# A nanobody on the helices and strand of an arginine repressor

The surface covered by this nanobody, on the arginine repressor of the Enterobacter cloacae complex, combined an arginine-bearing helix, neighbouring loops and an exposed strand.

Target: MNPQLRPAPDAARTVSEMVVSVEHNSEFILIHTVAGYGRAVARILDYHQLPEILGVVAGSSIVWVAPRVVKRTALVHKQINYFTQNALIFTKNRLH

Starting nanobody: QVQLVESGGGSAQPGGSLRLSCAVSGSNIDIDNMGWFRQAPGKQRELVARIDSDFGTINYADSVKGRFTISRDNGWNTVYLQSNSLKPEDSAVYYCNVFVFLPRVRLLAEYWGQGTQVTVSS

Here is the predicted structure of the unmutated complex.
């Protein structure tokens, strides 16, 4: 599957399609998103209230994530990767 | 219920202009971002321009920078694409794309318009 946009293998798309990379430096996590999706990714992440996350801040194509405990940054990084690969995006067919 | 109504497509000469509009209807819609994609025959659908609802940050495809301008009407939930200095390579079906946040179900919902044809004569 090779589309820049995946407009329908029928609605089961995940947040990972908006994510370019998830990186950390052992102090915080940065999610680099496809342009214009930073706020969307941050809102979905924040709304699921992951207990190891202290907070998130979004830009247009980046999400900064503060781990609650800095020593657990690598764990939070793994949790975010799992989350982005499993959190759903609902796609509606266009109206006639 | 969210509905998208696209308009403004048509034919143009090289160097001409067209203005595309996409009106988003629905009560109390939480729009996260809006944009335009296009798809030419035999090619993948590609991003043309996108605008963030909170920051107003705009992203353009390299192929349209300086020629196309995305904007929105804050009072009407309408996104526009002012397409100037049109080239035959801009011929494609243009699709409006809108992401809406549905807080009650914690979902991001993506909506597509029906598409509007832009044809620039060669």
């Amino acid at each position: 599957m090779n589309p820049q946009l995946r407009p329908a293998p029928d609605a089961a798309r995940t947040v990972s399609e908006m994510v370019v990379s998830v990186e950390h430096n052992s102090e915080f996590i940065l999610i680099h998103t496809v342009a214009g999706y930073g706020r969307a990714v941050a809102r979905i992440l924040d709304y699921h209230q992951l207990p190891e996350i202290l907070g998130v801040v979004a830009g247009s194509s980046i999400v900064w994530v503060a781990p609650r405990v800095v020593k657990r940054t690598a764990l939070v990084h793994k949790q975010i990767n799992y989350f982005t690969q499993n959190a759903l995006i609902f796609t509606k067919n266009r109206l006639h | 219920q969210v509905q998208l109504v696209e308009s403004g497509g048509g034919s143009a000469q090289p160097g001409g202009s067209l203005r595309l509009s996409c009106a988003v209807s629905g009560s109390n819609i939480d729009i996260d971002n809006m944009g335009w994609f296009r798809q030419a025959p035999g090619k993948q659908r590609e991003l043309v321009a996108r605008i963030d609802s909170d920051f107003g940050t705009i992203n353009y495809a390299d192929s349209v920078k300086g020629r196309f301008t995305i904007s929105r009407d804050n009072g009407w939930n309408t996104v526009y694409l002012q397409s100037n200095s049109l080239k035959p390579e801009d011929s494609a079906v243009y699709y409006c794309n809108v992401f809406v946040f549905l807080p009650r179900v914690r979902l991001l919902a993506e909506y597509w318009g029906q598409g509007t044809q832009v044809t620039v004569s060669s």

Both chains are numbered sequentially, without an antibody numbering scheme. Every structure and effect here was predicted, and none was measured. At each step, a script made replacements in the working design, the best binder so far.

## The helix face and its borders

The first step was D32G/S53A/L108E. Binder D32 formed a salt bridge with target R39, S53 hydrogen-bonded to the same arginine, and L108 lay against target M18, A40 and I44. The variant was predicted to bind less avidly than the working design, and no reliable pose emerged. A charge in that nonpolar patch may have been costly, although the lost polar contacts could also have mattered.

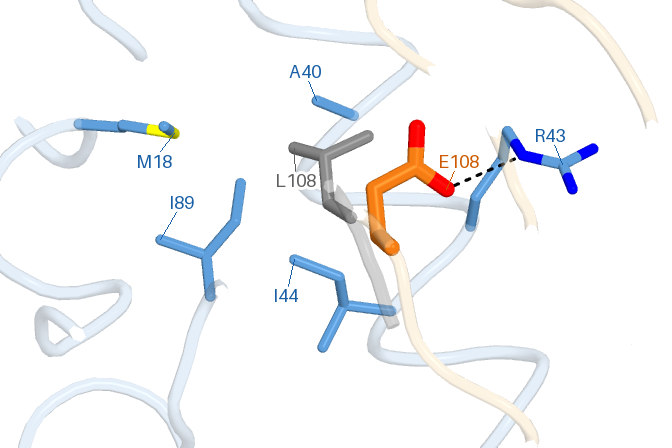
L108E near target M18, A40 and I44, with the old side chain gray, the new one orange and target residues blue. In every panel, a dashed line is a polar contact in that particular model; the text counts only contacts that most of the models share.

F101L/L108F changed the same leucine along with binder F101, which rested on target R43 and Y47. With this pair, predicted affinity fell and the pose became uncertain. A ring at 108 may have fitted poorly, but its effect was not isolated.

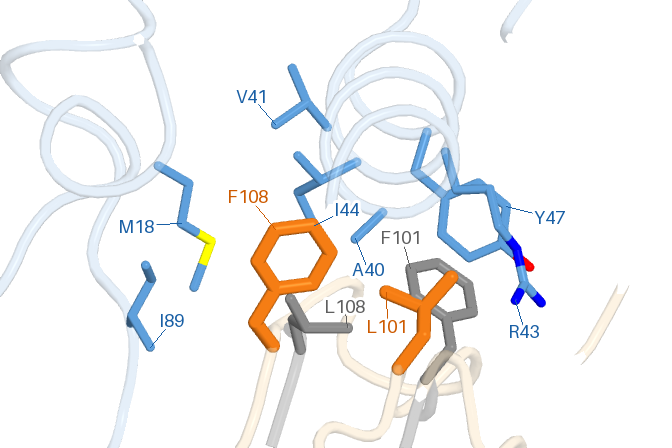
L108F and F101L near target M18, R43, I44 and Y47.

Y111F removed the hydroxyl from a binder ring lying against target K92. It was predicted to be neutral for binding and was not kept. The phenylalanine preserved the contact, and binder W112 gained a backbone hydrogen bond with K92, so the hydroxyl seemed dispensable.

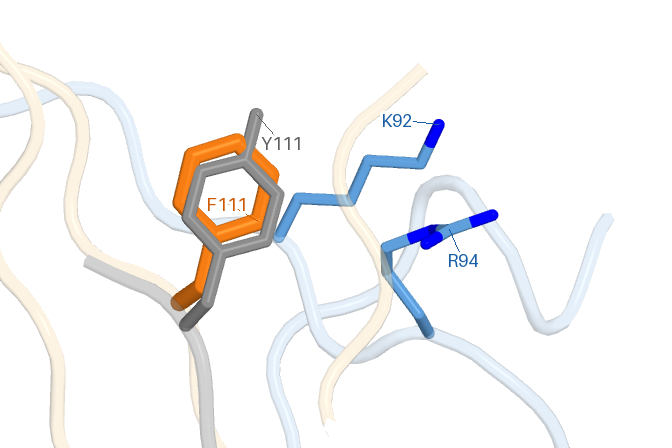
Y111F beside target K92 and R94.

F55T replaced a CDR2 ring that covered target A58 and G59. It seemed to leave predicted affinity lower, with no dependable pose. Threonine was probably too small to cover that stretch in the starting orientation.

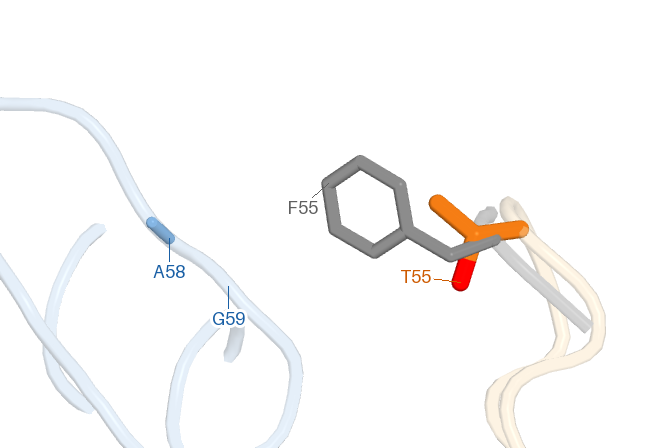
F55T laid onto the earlier pose, beside target A58 and G59.

D32P/F99L altered the aspartate paired with target R39 and a CDR3 ring touching target M18 and Y37. Recognition was predicted to deteriorate, and the binder could not be placed with confidence. Either proline's backbone constraint or the loss of aromatic packing could have been responsible.

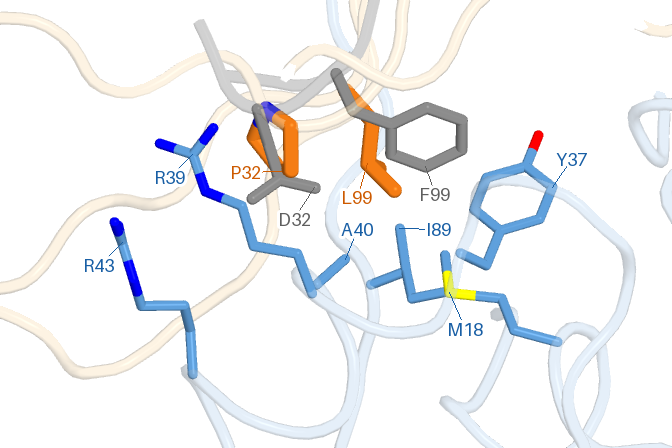
D32P and F99L near target M18, Y37, R39 and A40.

In N33L/L108V, binder N33 had only grazed target G36, Y37 and A40, while L108 sat on target M18, A40 and I44. In the model, the pair appeared to leave the binder better at binding, and it became the working design. The pose shifted: L33 packed against target R39 and A40, and V108 against I44 and I89, keeping its backbone hydrogen bond to F90. Binder framework residues F37 and L47 reached target Y37 and G36, while D32 exchanged target R39 for R43. Added nonpolar contact plausibly helped, though neither replacement could be credited alone.

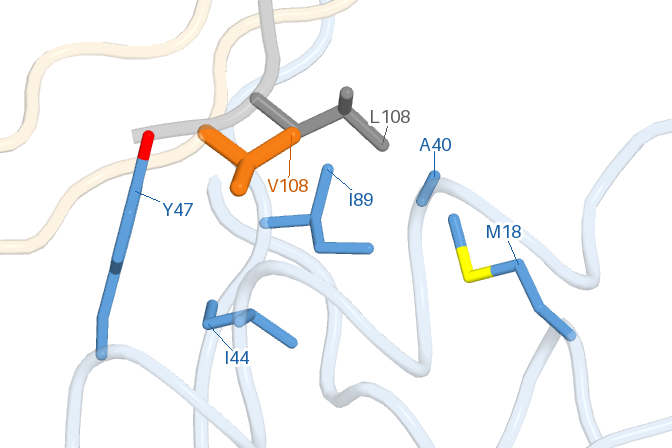
L108V among target M18, A40, I44 and I89.

## The rim around target R39 and the flanks of CDR3

T57W/N59M/Y111S came next. Binder T57 now touched target R39, N59 hydrogen-bonded to it while resting on S60, and Y111 still met target K92. The variant was expected to bind far less avidly and had no trustworthy pose. Crowding beside the arginine, or losing its hydrogen bond, were possible causes.

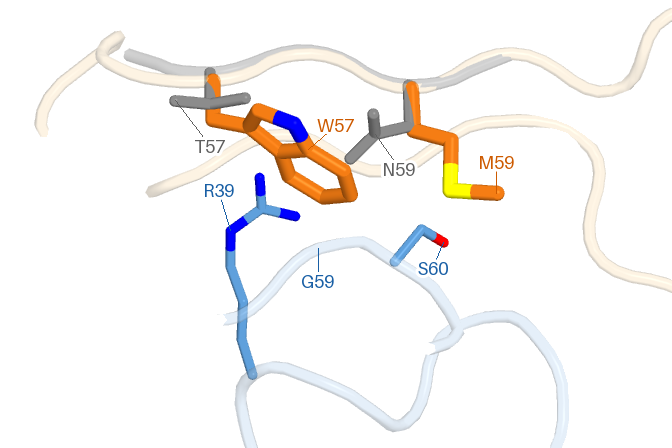
T57W and N59M laid onto the earlier pose, near target R39, G59 and S60.

R50K/F101K/P103A changed binder R50, hydrogen-bonded to the backbone of target G36, along with F101 and P103, both against target Y47. Computed affinity fell steeply, and no clear pose remained. Lysine at 101 may have been repelled by nearby target R43, although the other replacements could have contributed.

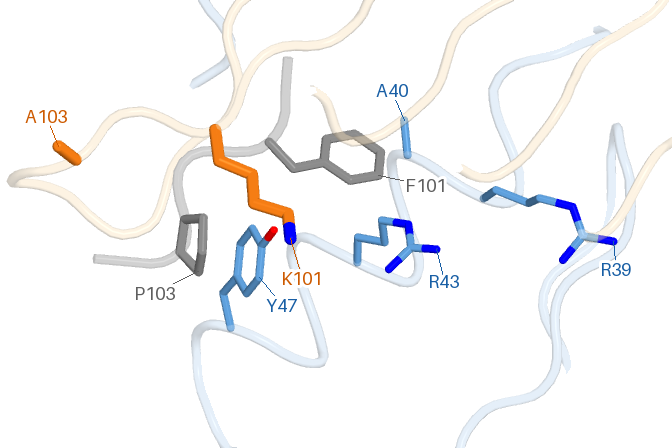
F101K and P103A near target R43 and Y47.

L107Q replaced a binder leucine resting on target F90. Applied to this design, it was predicted to be detrimental, leaving the pose in doubt. Glutamine perhaps covered the ring less well in this setting.

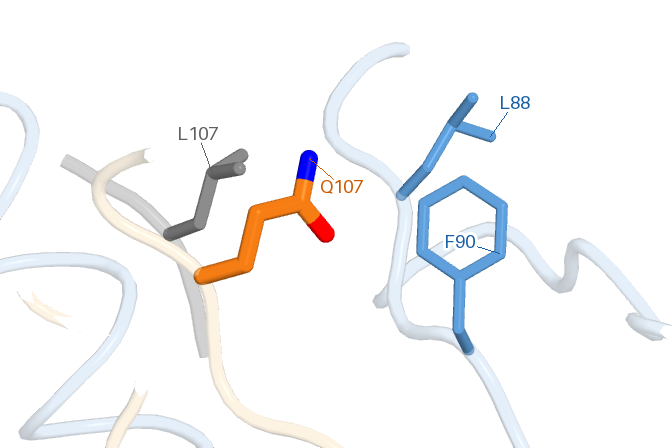
L107Q beside target L88 and F90.

N59I changed only the asparagine that met target R39 and S60. It seemed to leave predicted affinity much lower, without a credible pose. Like methionine before it, isoleucine had no amide, suggesting that this site favored a hydrogen-bonding side chain.

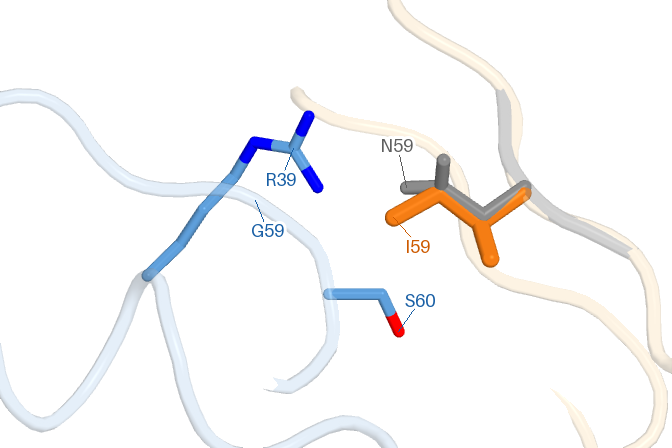
N59I laid onto the earlier pose, near target R39, G59 and S60.

D52A/F99Q/Y111F involved binder D52, salt-bridged to target R39; F99, against target Y37 and A40; and Y111, against target K92. Recognition was predicted to deteriorate sharply, and the pose was unresolved. Since Y111F had been neutral earlier, suspicion fell on the lost charge and the lost ring at 99.

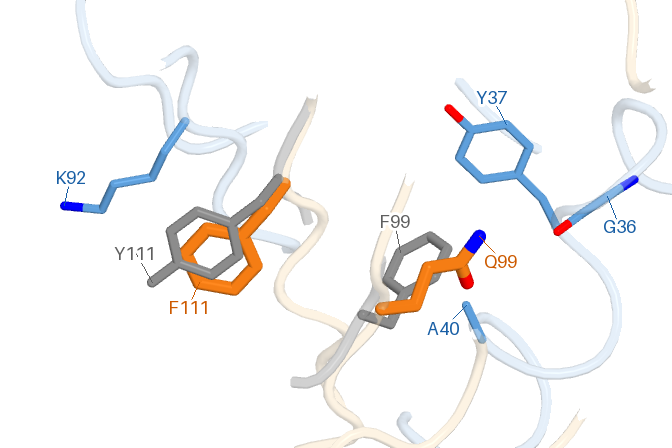
F99Q and Y111F laid onto the earlier pose, near target Y37, A40 and K92.

D52Y changed that salt-bridging aspartate alone. In the model, it appeared to leave the binder far worse at binding, with no convincing placement. Neither a small nor a large uncharged residue had served here, which pointed to the charge pairing with target R39.

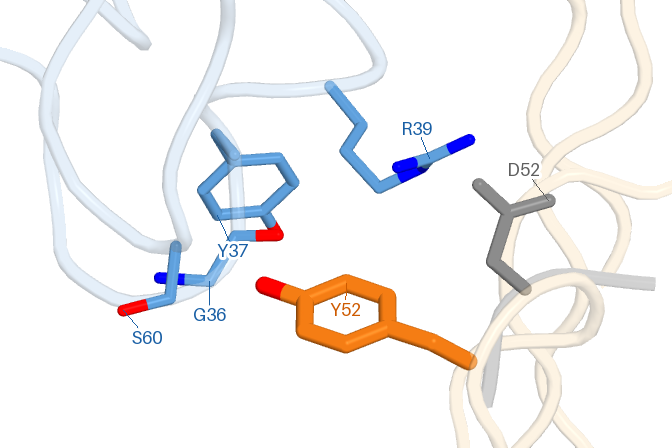
D52Y near target G36, Y37, R39 and S60.

## Target R43 and the groove between helix and strand

D32F replaced the aspartate now salt-bridged to target R43. The variant was predicted to bind more avidly and became the working design. The new ring lay against R43 and the pose shifted, with binder R50 settling on target G36 while F101 left target R43 and P103 left Y47. Arginine offers a flat guanidinium and a hydrocarbon stem, so a ring could plausibly gain packing that the earlier glycine and proline could not.

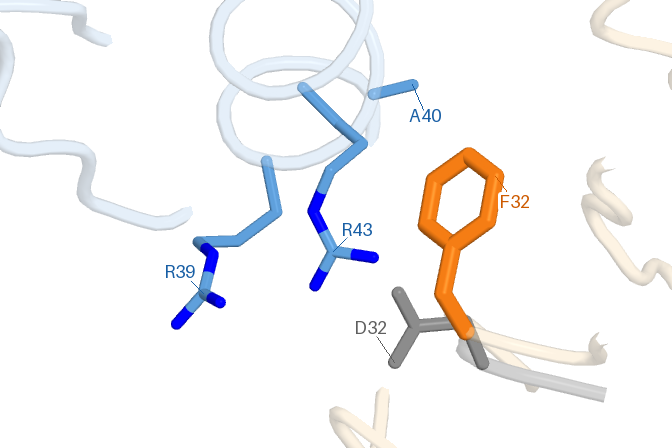
D32F beside target R39, A40 and R43.

D54E/A109G lengthened a binder aspartate paired with target R43 and trimmed an alanine that merely brushed target F90. Predicted affinity fell. E54 held no lasting contact, G109 still only skimmed F90, and binder Y111 took over from L107 against that ring. The longer acid may have missed its partner, or glycine may have loosened the loop.

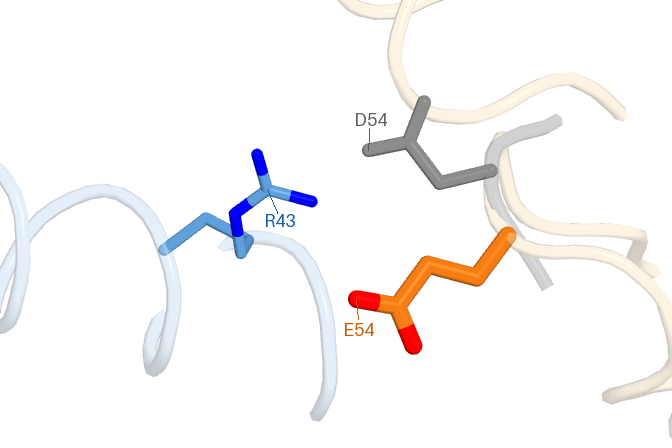
D54E near target R43.

L33V/F101P/A109Q changed binder L33, on target R39 and A40; F101, on target Y47; and A109, at the edge of target F90. The set was predicted to be strongly detrimental, and no firm pose was found. The contacts did not single out a cause.

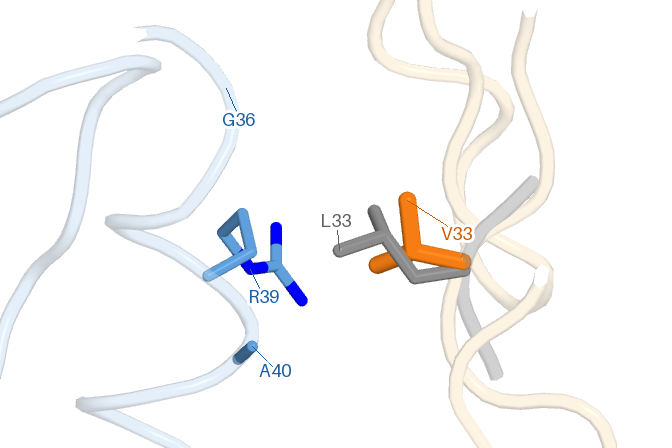
L33V laid onto the earlier pose, near target G36, R39 and A40.

V108F/E110F altered residues whose backbones paired with the target strand. Binder V108 also touched target I44 and I89, and the E110 side chain hydrogen-bonded to target Y37 and T91. Computed affinity came out far lower, with the pose undetermined. The rings may have crowded the strand pairing, and F110 could not supply the side-chain hydrogen bonds.

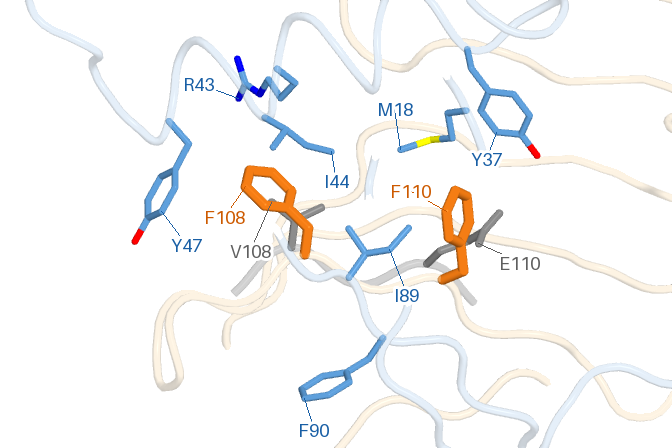
E110F and V108F near target Y37, I44, I89 and F90.

L33F/F55Y/V108F enlarged the binder residues facing target R39 and I44, together with F55, which no longer had a stable contact. Recognition was predicted to deteriorate greatly, again without a reliable pose. Every variant with F108 had lost ground, suggesting a groove unsuited to a ring, although that replacement was never tested alone.

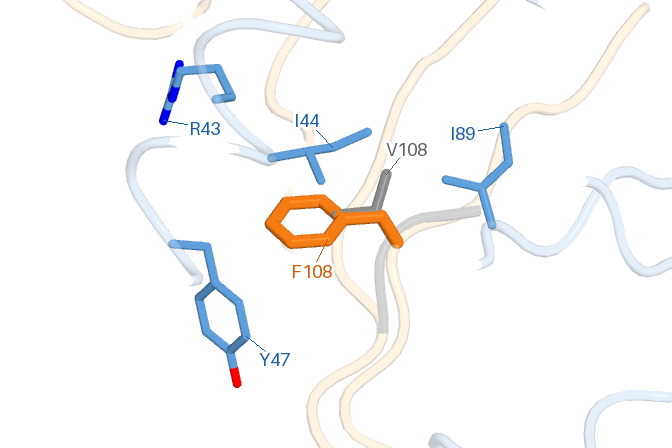
V108F among target R43, I44, Y47 and I89.

F101S/L107Q/V108I changed binder F101, on target Y47; L107, on target F90; and V108, on target I44 and I89. In the model, the combination appeared to leave the binder far better at binding, and it was kept. S101 hydrogen-bonded to target R43, and Q107 to the backbone of target L88 while still covering F90. I108 spanned target A40, R43, I44, Y47 and I89, and binder R106 gained a hydrogen bond to target Q49. The smaller serine may have made room for isoleucine to fill the groove. Since L107Q alone had been unfavorable in an earlier design, the gain could be assigned only to the combination.

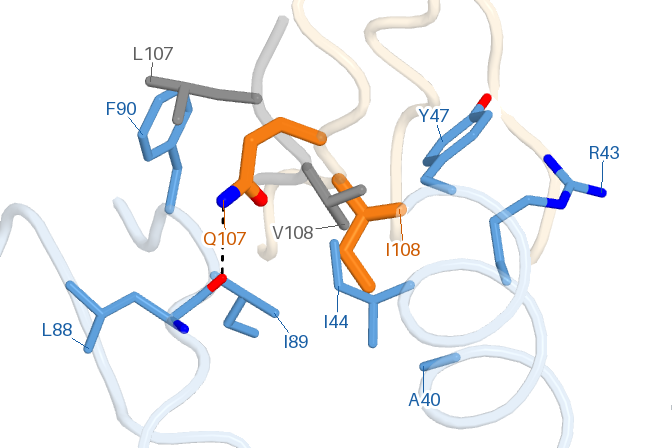
V108I and L107Q near target A40, I44, Y47, L88, I89 and F90.

## The interface as a whole

The best design carried D32F/N33L/F101S/L107Q/L108I. It was predicted to bind far better than the starting nanobody, with a confidently modelled interface.

Final nanobody: QVQLVESGGGSAQPGGSLRLSCAVSGSNIDIFLMGWFRQAPGKQRELVARIDSDFGTINYADSVKGRFTISRDNGWNTVYLQSNSLKPEDSAVYYCNVFVSLPRVRQIAEYWGQGTQVTVSS

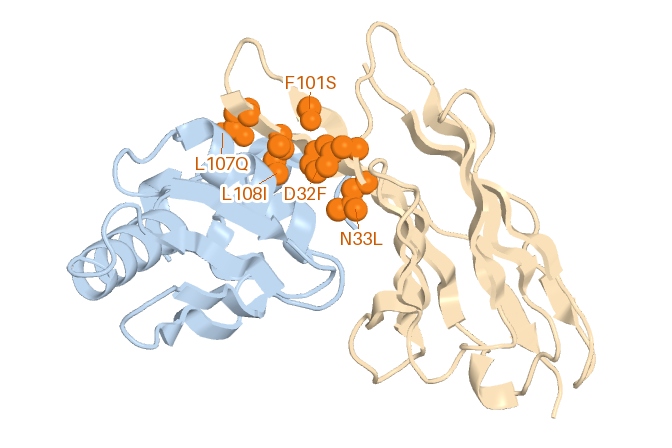
The final complex, with the target pale blue, the binder pale orange and side chains that differ from the start as orange spheres.

The predictions favored a CDR3 whose backbone, at 108 and 110, paired with target F90 and K92. They favored a branched aliphatic residue at binder 108, in the groove around target I44 and I89, with isoleucine best in the company of S101 and Q107. The best design also retained a ring at 99 against target Y37, and glutamate at 110 to meet target R13 and Y37.

Around the target's arginines, the models preferred a mixture: aspartates at binder 52 and 54 for R39, asparagine at 59 beside S60, leucine at 33 along R39 and phenylalanine at 32 against R43. The clearest things to avoid were tyrosine at 52 and isoleucine at 59. Charge or aromatic bulk at 108 also looked unfavorable, though only in combination with other replacements.